# A nanobody interface on Rv2302

A loop leucine, offering a hydrophobic side chain amid largely polar neighbours, marked the binding site on Rv2302, an uncharacterized protein of Mycobacterium tuberculosis. Variants of a 122-residue nanobody were compared at this site. Nothing was measured in the laboratory: structures and outcomes alike were computed predictions.

Target sequence: MHAKVGDYLVVKGTTTERHDQHAEIIEVRSADGSPPYVVRWLVNGHETTVYPGSDAVVVTATEHAEAEKRAAARAGHAAT

Starting nanobody: EVQVVESGGGLVQPGGSLRLSCAASGFNFRTVETVIGWYRQAPGNQHERVAIIFPLGNTNYPDSVKGRFTISRDNAKNTGYLQMNSLKSEDTAVYYCATIVLRSGHGPEFYWGQGTQVTVSS

Here is the predicted structure of the unmutated complex.
Amino acid sequence: MHAKVGDYLVVKGTTTERHDQHAEIIEVRSADGSPPYVVRWLVNGHETTVYPGSDAVVVTATEHAEAEKRAAARAGHAAT
Amino acid sequence: EVQVVESGGGLVQPGGSLRLSCAASGFNFRTVETVIGWYRQAPGNQHERVAIIFPLGNTNYPDSVKGRFTISRDNAKNTGYLQMNSLKSEDTAVYYCATIVLRSGHGPEFYWGQGTQVTVSS
């Protein structure tokens, strides 16, 4: 598993009462992008160090803007 | 289709107050975990996050607005809010609402509105 700062971790939920958990990867200590990661959980904003198991995947966020030429002027939003 | 629309901007004198609204459609805050953030951008600058509220109600603010701005949400109305008090000229910017939609089986999805202008001028 390889990740960089700004990627997201999705941890699969195992029941109908346990949703998938999403976190932002805010620190990668390794040179090759391997775990562990410092993440910020998107449910509550708390930061933890995780060593992801087979129930986790690394993804990038999908950004959607209302169709406006102003979306191009906001290029800095995509960096965050 | 998901849409996010900001409103409540305007011209206000220094020391004044405004309340911005962020109306979302195409999904439901009551059934889909959603992070709501307010960002601002003045001409020629990068955007700055000024408030964020997480699905569980936790909030965060940068020092530049802490104590003056308050983010809140009303999940029944599918709407987020930014109460801005003690406004200063440096708060002049276009304010954007962004939602981060967290669906099971999906990565995070960001939806941005078109922005609402806030001008603080004497």

Numbering is sequential along each chain, not by an antibody scheme, and residues belong to the nanobody unless assigned to the target. Initially, CDR2 lay against target loop L42–G45, while CDR3 reached target Y8, D20, H22, L42 and A61–H64.

## CDR3 at target D20

In trial 1, S104D was predicted to be about equivalent to the current lead, the starting design. Serine had packed against target D20 and hydrogen-bonded to its backbone. Aspartate kept both contacts and added packing and a hydrogen bond to target H19, but placed its negative charge near that of target D20. The pose shifted, P108 and F110 lost their backbone bonds to target T62, and the framework gained contacts with target A78 and T80. Gains and losses may have cancelled, and the mutation was not kept.

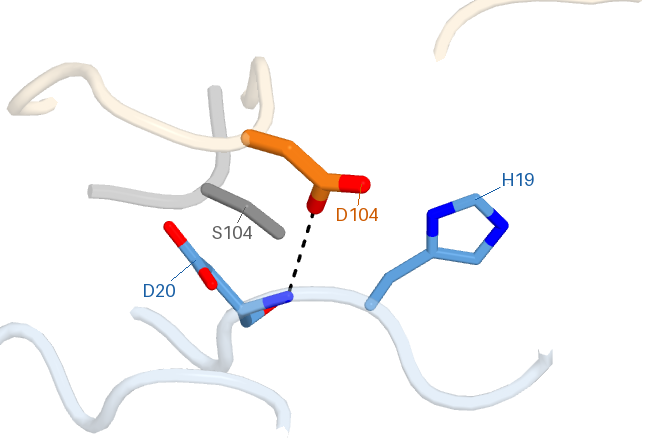
S104D beside target H19 and D20, with the old side chain gray, the new one orange and target residues blue. In every panel, a dashed line is a polar contact in that particular model; the text goes by what most predictions agree on, which may be fewer bonds.

## CDR2 and target loop L42–G45

In trial 2, the modelled interaction with the F54Y/N60E/H106Y variant probably suffered. Y54 retained the phenylalanine's packing against target N44 and G45 but lost target L42. E60 only grazed target R40 and G45, where asparagine had made no stable contact, and Y106 preserved the backbone bond to target H22. No mutation could be blamed individually, and none was kept.

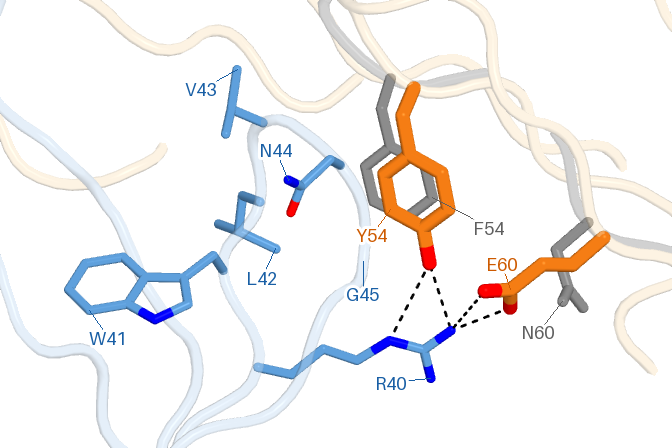
F54Y/N60E with target residues R40 through G45.

In trial 3, the F54K variant was predicted to associate far less readily than the current lead. No reliable pose emerged, and F54 stayed. A flexible, charged lysine was presumably a poor substitute for an aromatic ring lying across target L42, N44 and G45.

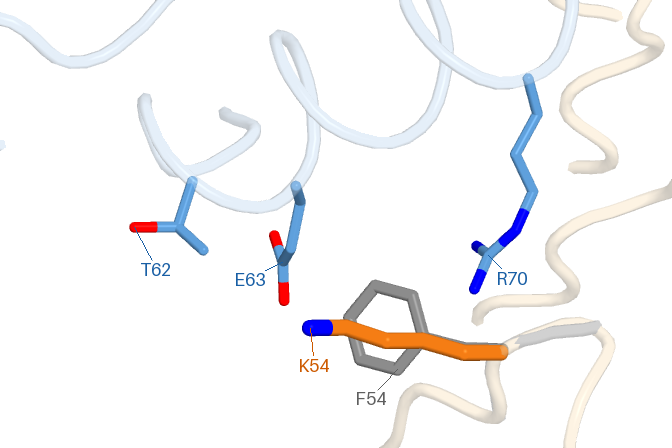
F54K, with the old binder laid onto the new pose, and target T62, E63 and R70.

In trial 4, P55V was computed to be slightly better and became the current lead. Like proline, valine packed against target V43, but it also formed backbone hydrogen bonds with target L42 and V43. Proline lacks an amide hydrogen, so supplying one may have helped the main chains pair. As the pose shifted, R49 gained a salt bridge with target E24, while several contacts disappeared, including the bond from P108 to target T62.

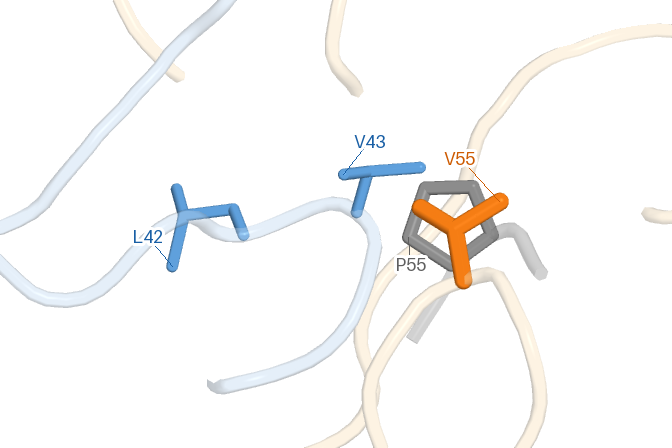
P55V beside target L42 and V43.

## Packing around target Y8, H22 and L42

In trial 5, the G107M variant was predicted to bind more weakly than the current lead and was dropped. Glycine had only brushed target V10, H22 and V59, whereas methionine packed against target V57 and V59. Despite further gains elsewhere, H106 lost its backbone bond to target H22 and P108 left target Y8. Accommodating a side chain may have displaced these CDR3 neighbours.

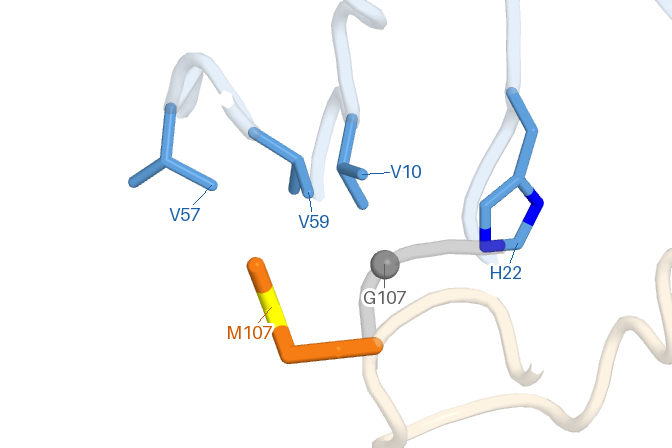
G107M among target V10, H22, V57 and V59.

In trial 6, L102W gave far weaker predicted binding than the current lead. Leucine had rested against target H22 and L42, and the tryptophan variant could not be placed with confidence. The indole was plausibly too bulky for that space, and leucine was retained.

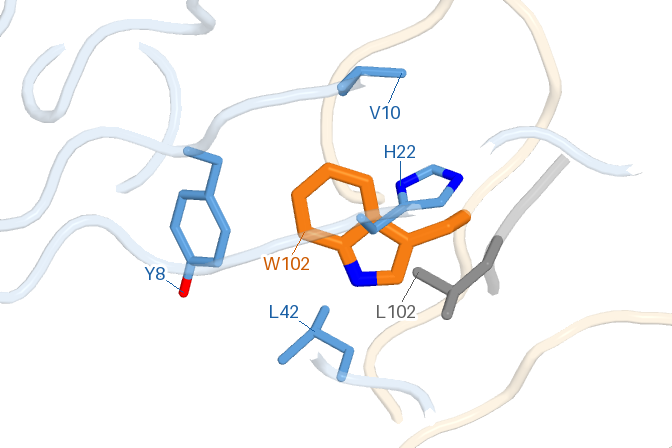
L102W with target Y8, V10, H22 and L42.

In trial 7, the modelled interaction with the V35M/N58H/F110S variant suffered greatly, and the set was discarded. V35 had contacted target L42, N58 target N44, and F110 target Y8 and H64. Losing the aromatic ring could have mattered, but without a trustworthy pose or separate variants the cause remained unresolved.

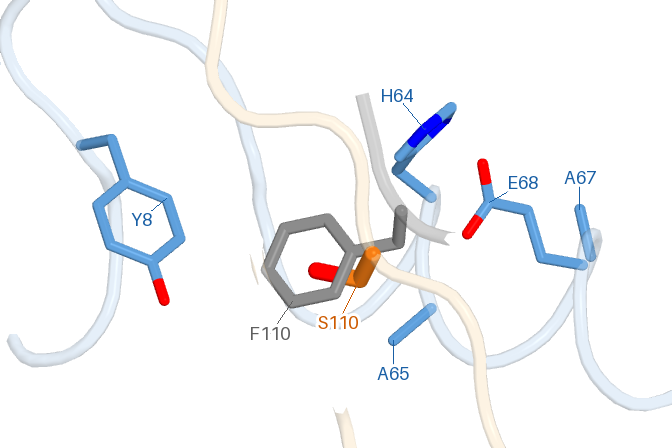
F110S with target Y8, H64, A65, A67 and E68.

## The CDR3 tip and the CDR2 ring

In trial 8, S104D, now alongside V55, was computed to be better and became the current lead. Aspartate again added packing and a hydrogen bond to target H19 while keeping serine's contacts with target D20, despite the like charges. The bonds to target T62 lost in trial 1 were already absent, so the same local gain may have come at less cost.

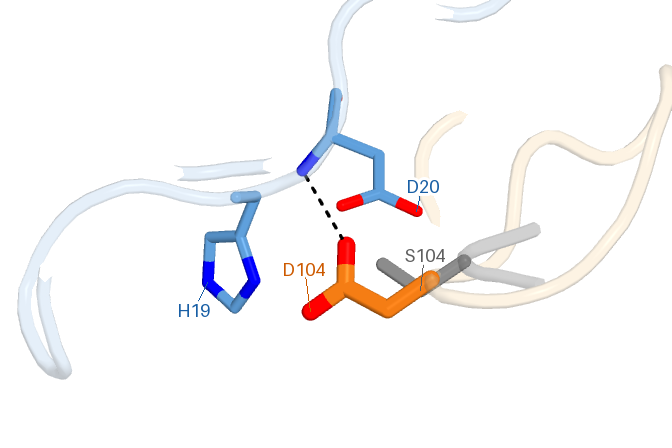
S104D next to target H19 and D20.

In trial 9, the N28S/F54Y/R103L variant was predicted to associate about as readily as the current lead and was not adopted. Position 28 made no persistent contact in either form. Y54 matched the phenylalanine's packing against target R40, L42, N44 and G45. L103 kept the bond to target H22, which was made through the backbone and so did not require arginine.

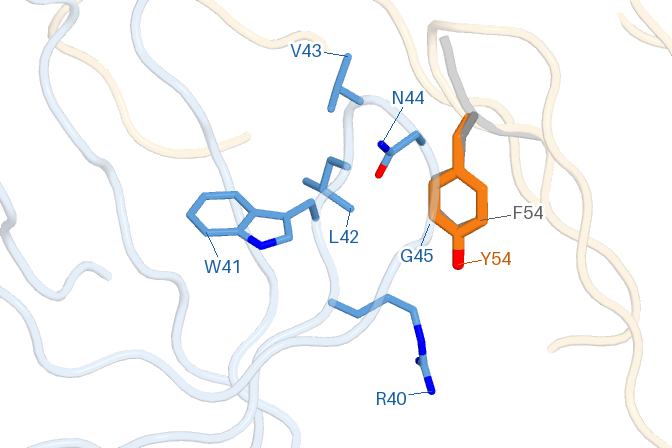
F54Y against target residues R40 through G45.

In trial 10, H106F was computed to be roughly level with the current lead, which stood. The backbone bond to target H22 survived, as it had with tyrosine, suggesting that the type of ring mattered little. New framework contacts with target E63 and R74 brought no evident benefit.

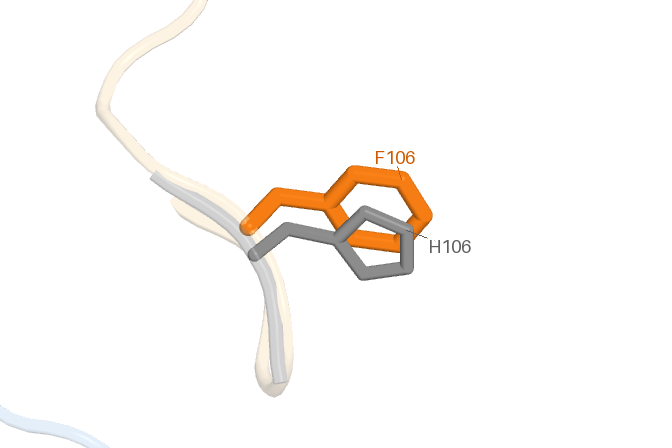
H106F, with no target residue near enough to be drawn.

In trial 11, the D104R variant and the current lead were predicted to bind about equally, and aspartate stayed. Arginine exchanged the contacts with target H19 and D20 for a hydrogen bond to the backbone of target T15. In the shifted pose, E1 formed a salt bridge with target R70. These contacts, and relief from the repulsion at target D20, may have offset the losses.

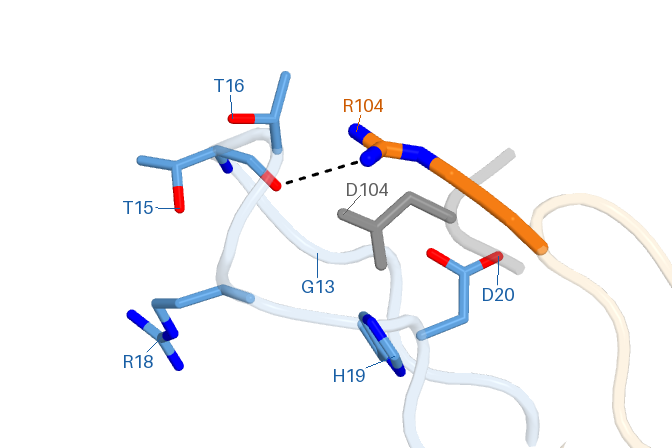
D104R with target G13, T15, T16, R18, H19 and D20.

In trial 12, R30E/F54Y/R103L gave slightly stronger predicted binding than the current lead, and all three mutations were carried forward. Position 30 had no stable contact before or after, and positions 54 and 103 kept their partners. The pose shifted, restoring backbone bonds from P108 and F110 to target T62 and the packing of F110 against target A61. That recovery may have helped, although local contacts did not explain why this set differed from that of trial 9.

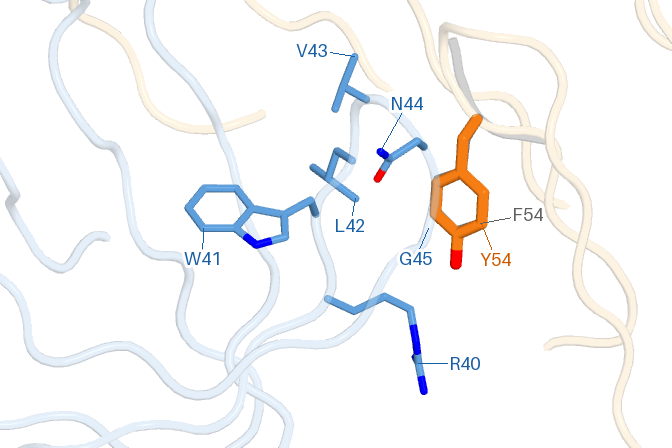
F54Y alongside target R40, W41, L42, V43, N44 and G45.

## The flanks at target N44 and T62

In trial 13, the modelled interaction with the N58G variant was essentially unaffected, and the mutation was not kept. Asparagine's packing against target N44 dwindled to a glancing touch, while E1 and V2 gained contacts with target R70. The side chain appeared either dispensable or compensated for.

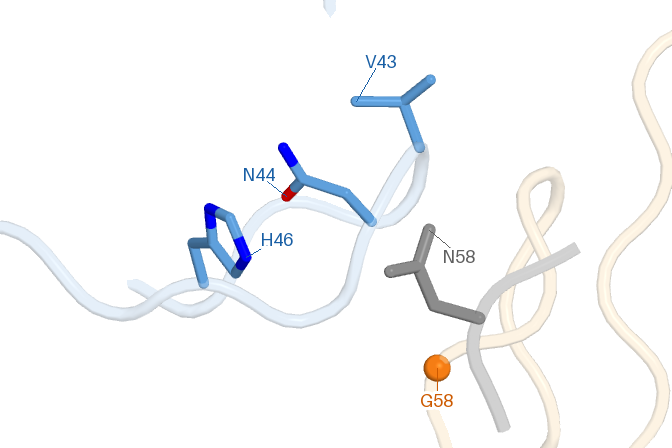
N58G near target V43, N44 and H46.

In trial 14, the D104Y/P108W/E109Y variant was predicted to associate far less readily than the current lead and was rejected. D104 had engaged target H19 and D20, P108 had packed against target Y8 and H22, and E109 had only skimmed target T62 and H64. No dependable pose remained. Three large aromatic residues may have distorted CDR3, but their effects were not separated.

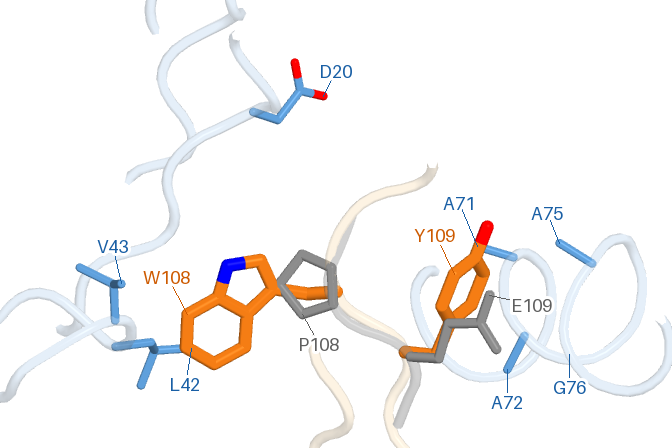
P108W/E109Y, with the old binder laid onto the new pose, and target residues including D20, L42, V43 and A71.

## The whole interface

The best design, from trial 12, carried R30E/F54Y/P55V/R103L/S104D and was predicted to bind far better than the start.

Final nanobody: EVQVVESGGGLVQPGGSLRLSCAASGFNFETVETVIGWYRQAPGNQHERVAIIYVLGNTNYPDSVKGRFTISRDNAKNTGYLQMNSLKSEDTAVYYCATIVLLDGHGPEFYWGQGTQVTVSS

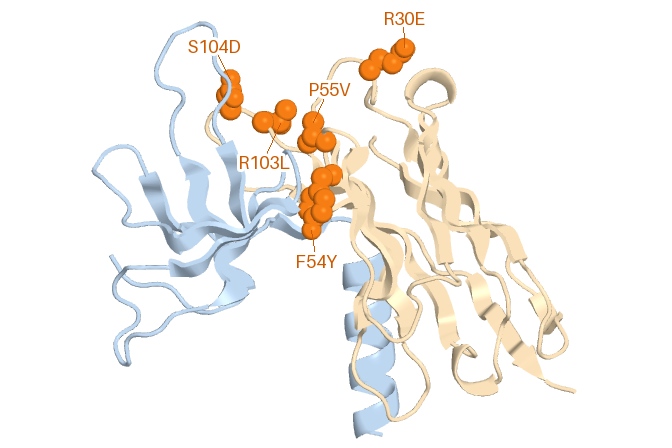
The final complex, with the target pale blue, the binder pale orange and side chains differing from the start as orange spheres.

Along target loop L42–G45, the predictions favored an aromatic ring at position 54 and, slightly, valine over proline at 55, where the backbone could pair with the target. They favored leucine at 102 against target H22 and L42, and glycine at 107. Aspartate at 104 outperformed serine once V55 was present, with arginine about as good. Positions 103 and 106 bonded through their backbones and tolerated substitution. P108 and F110 covered target Y8 and paired with target T62, although neither was tested alone. The predictions argued against lysine at 54, added bulk at 102 or 107, and the combined mutations that removed P108 or F110.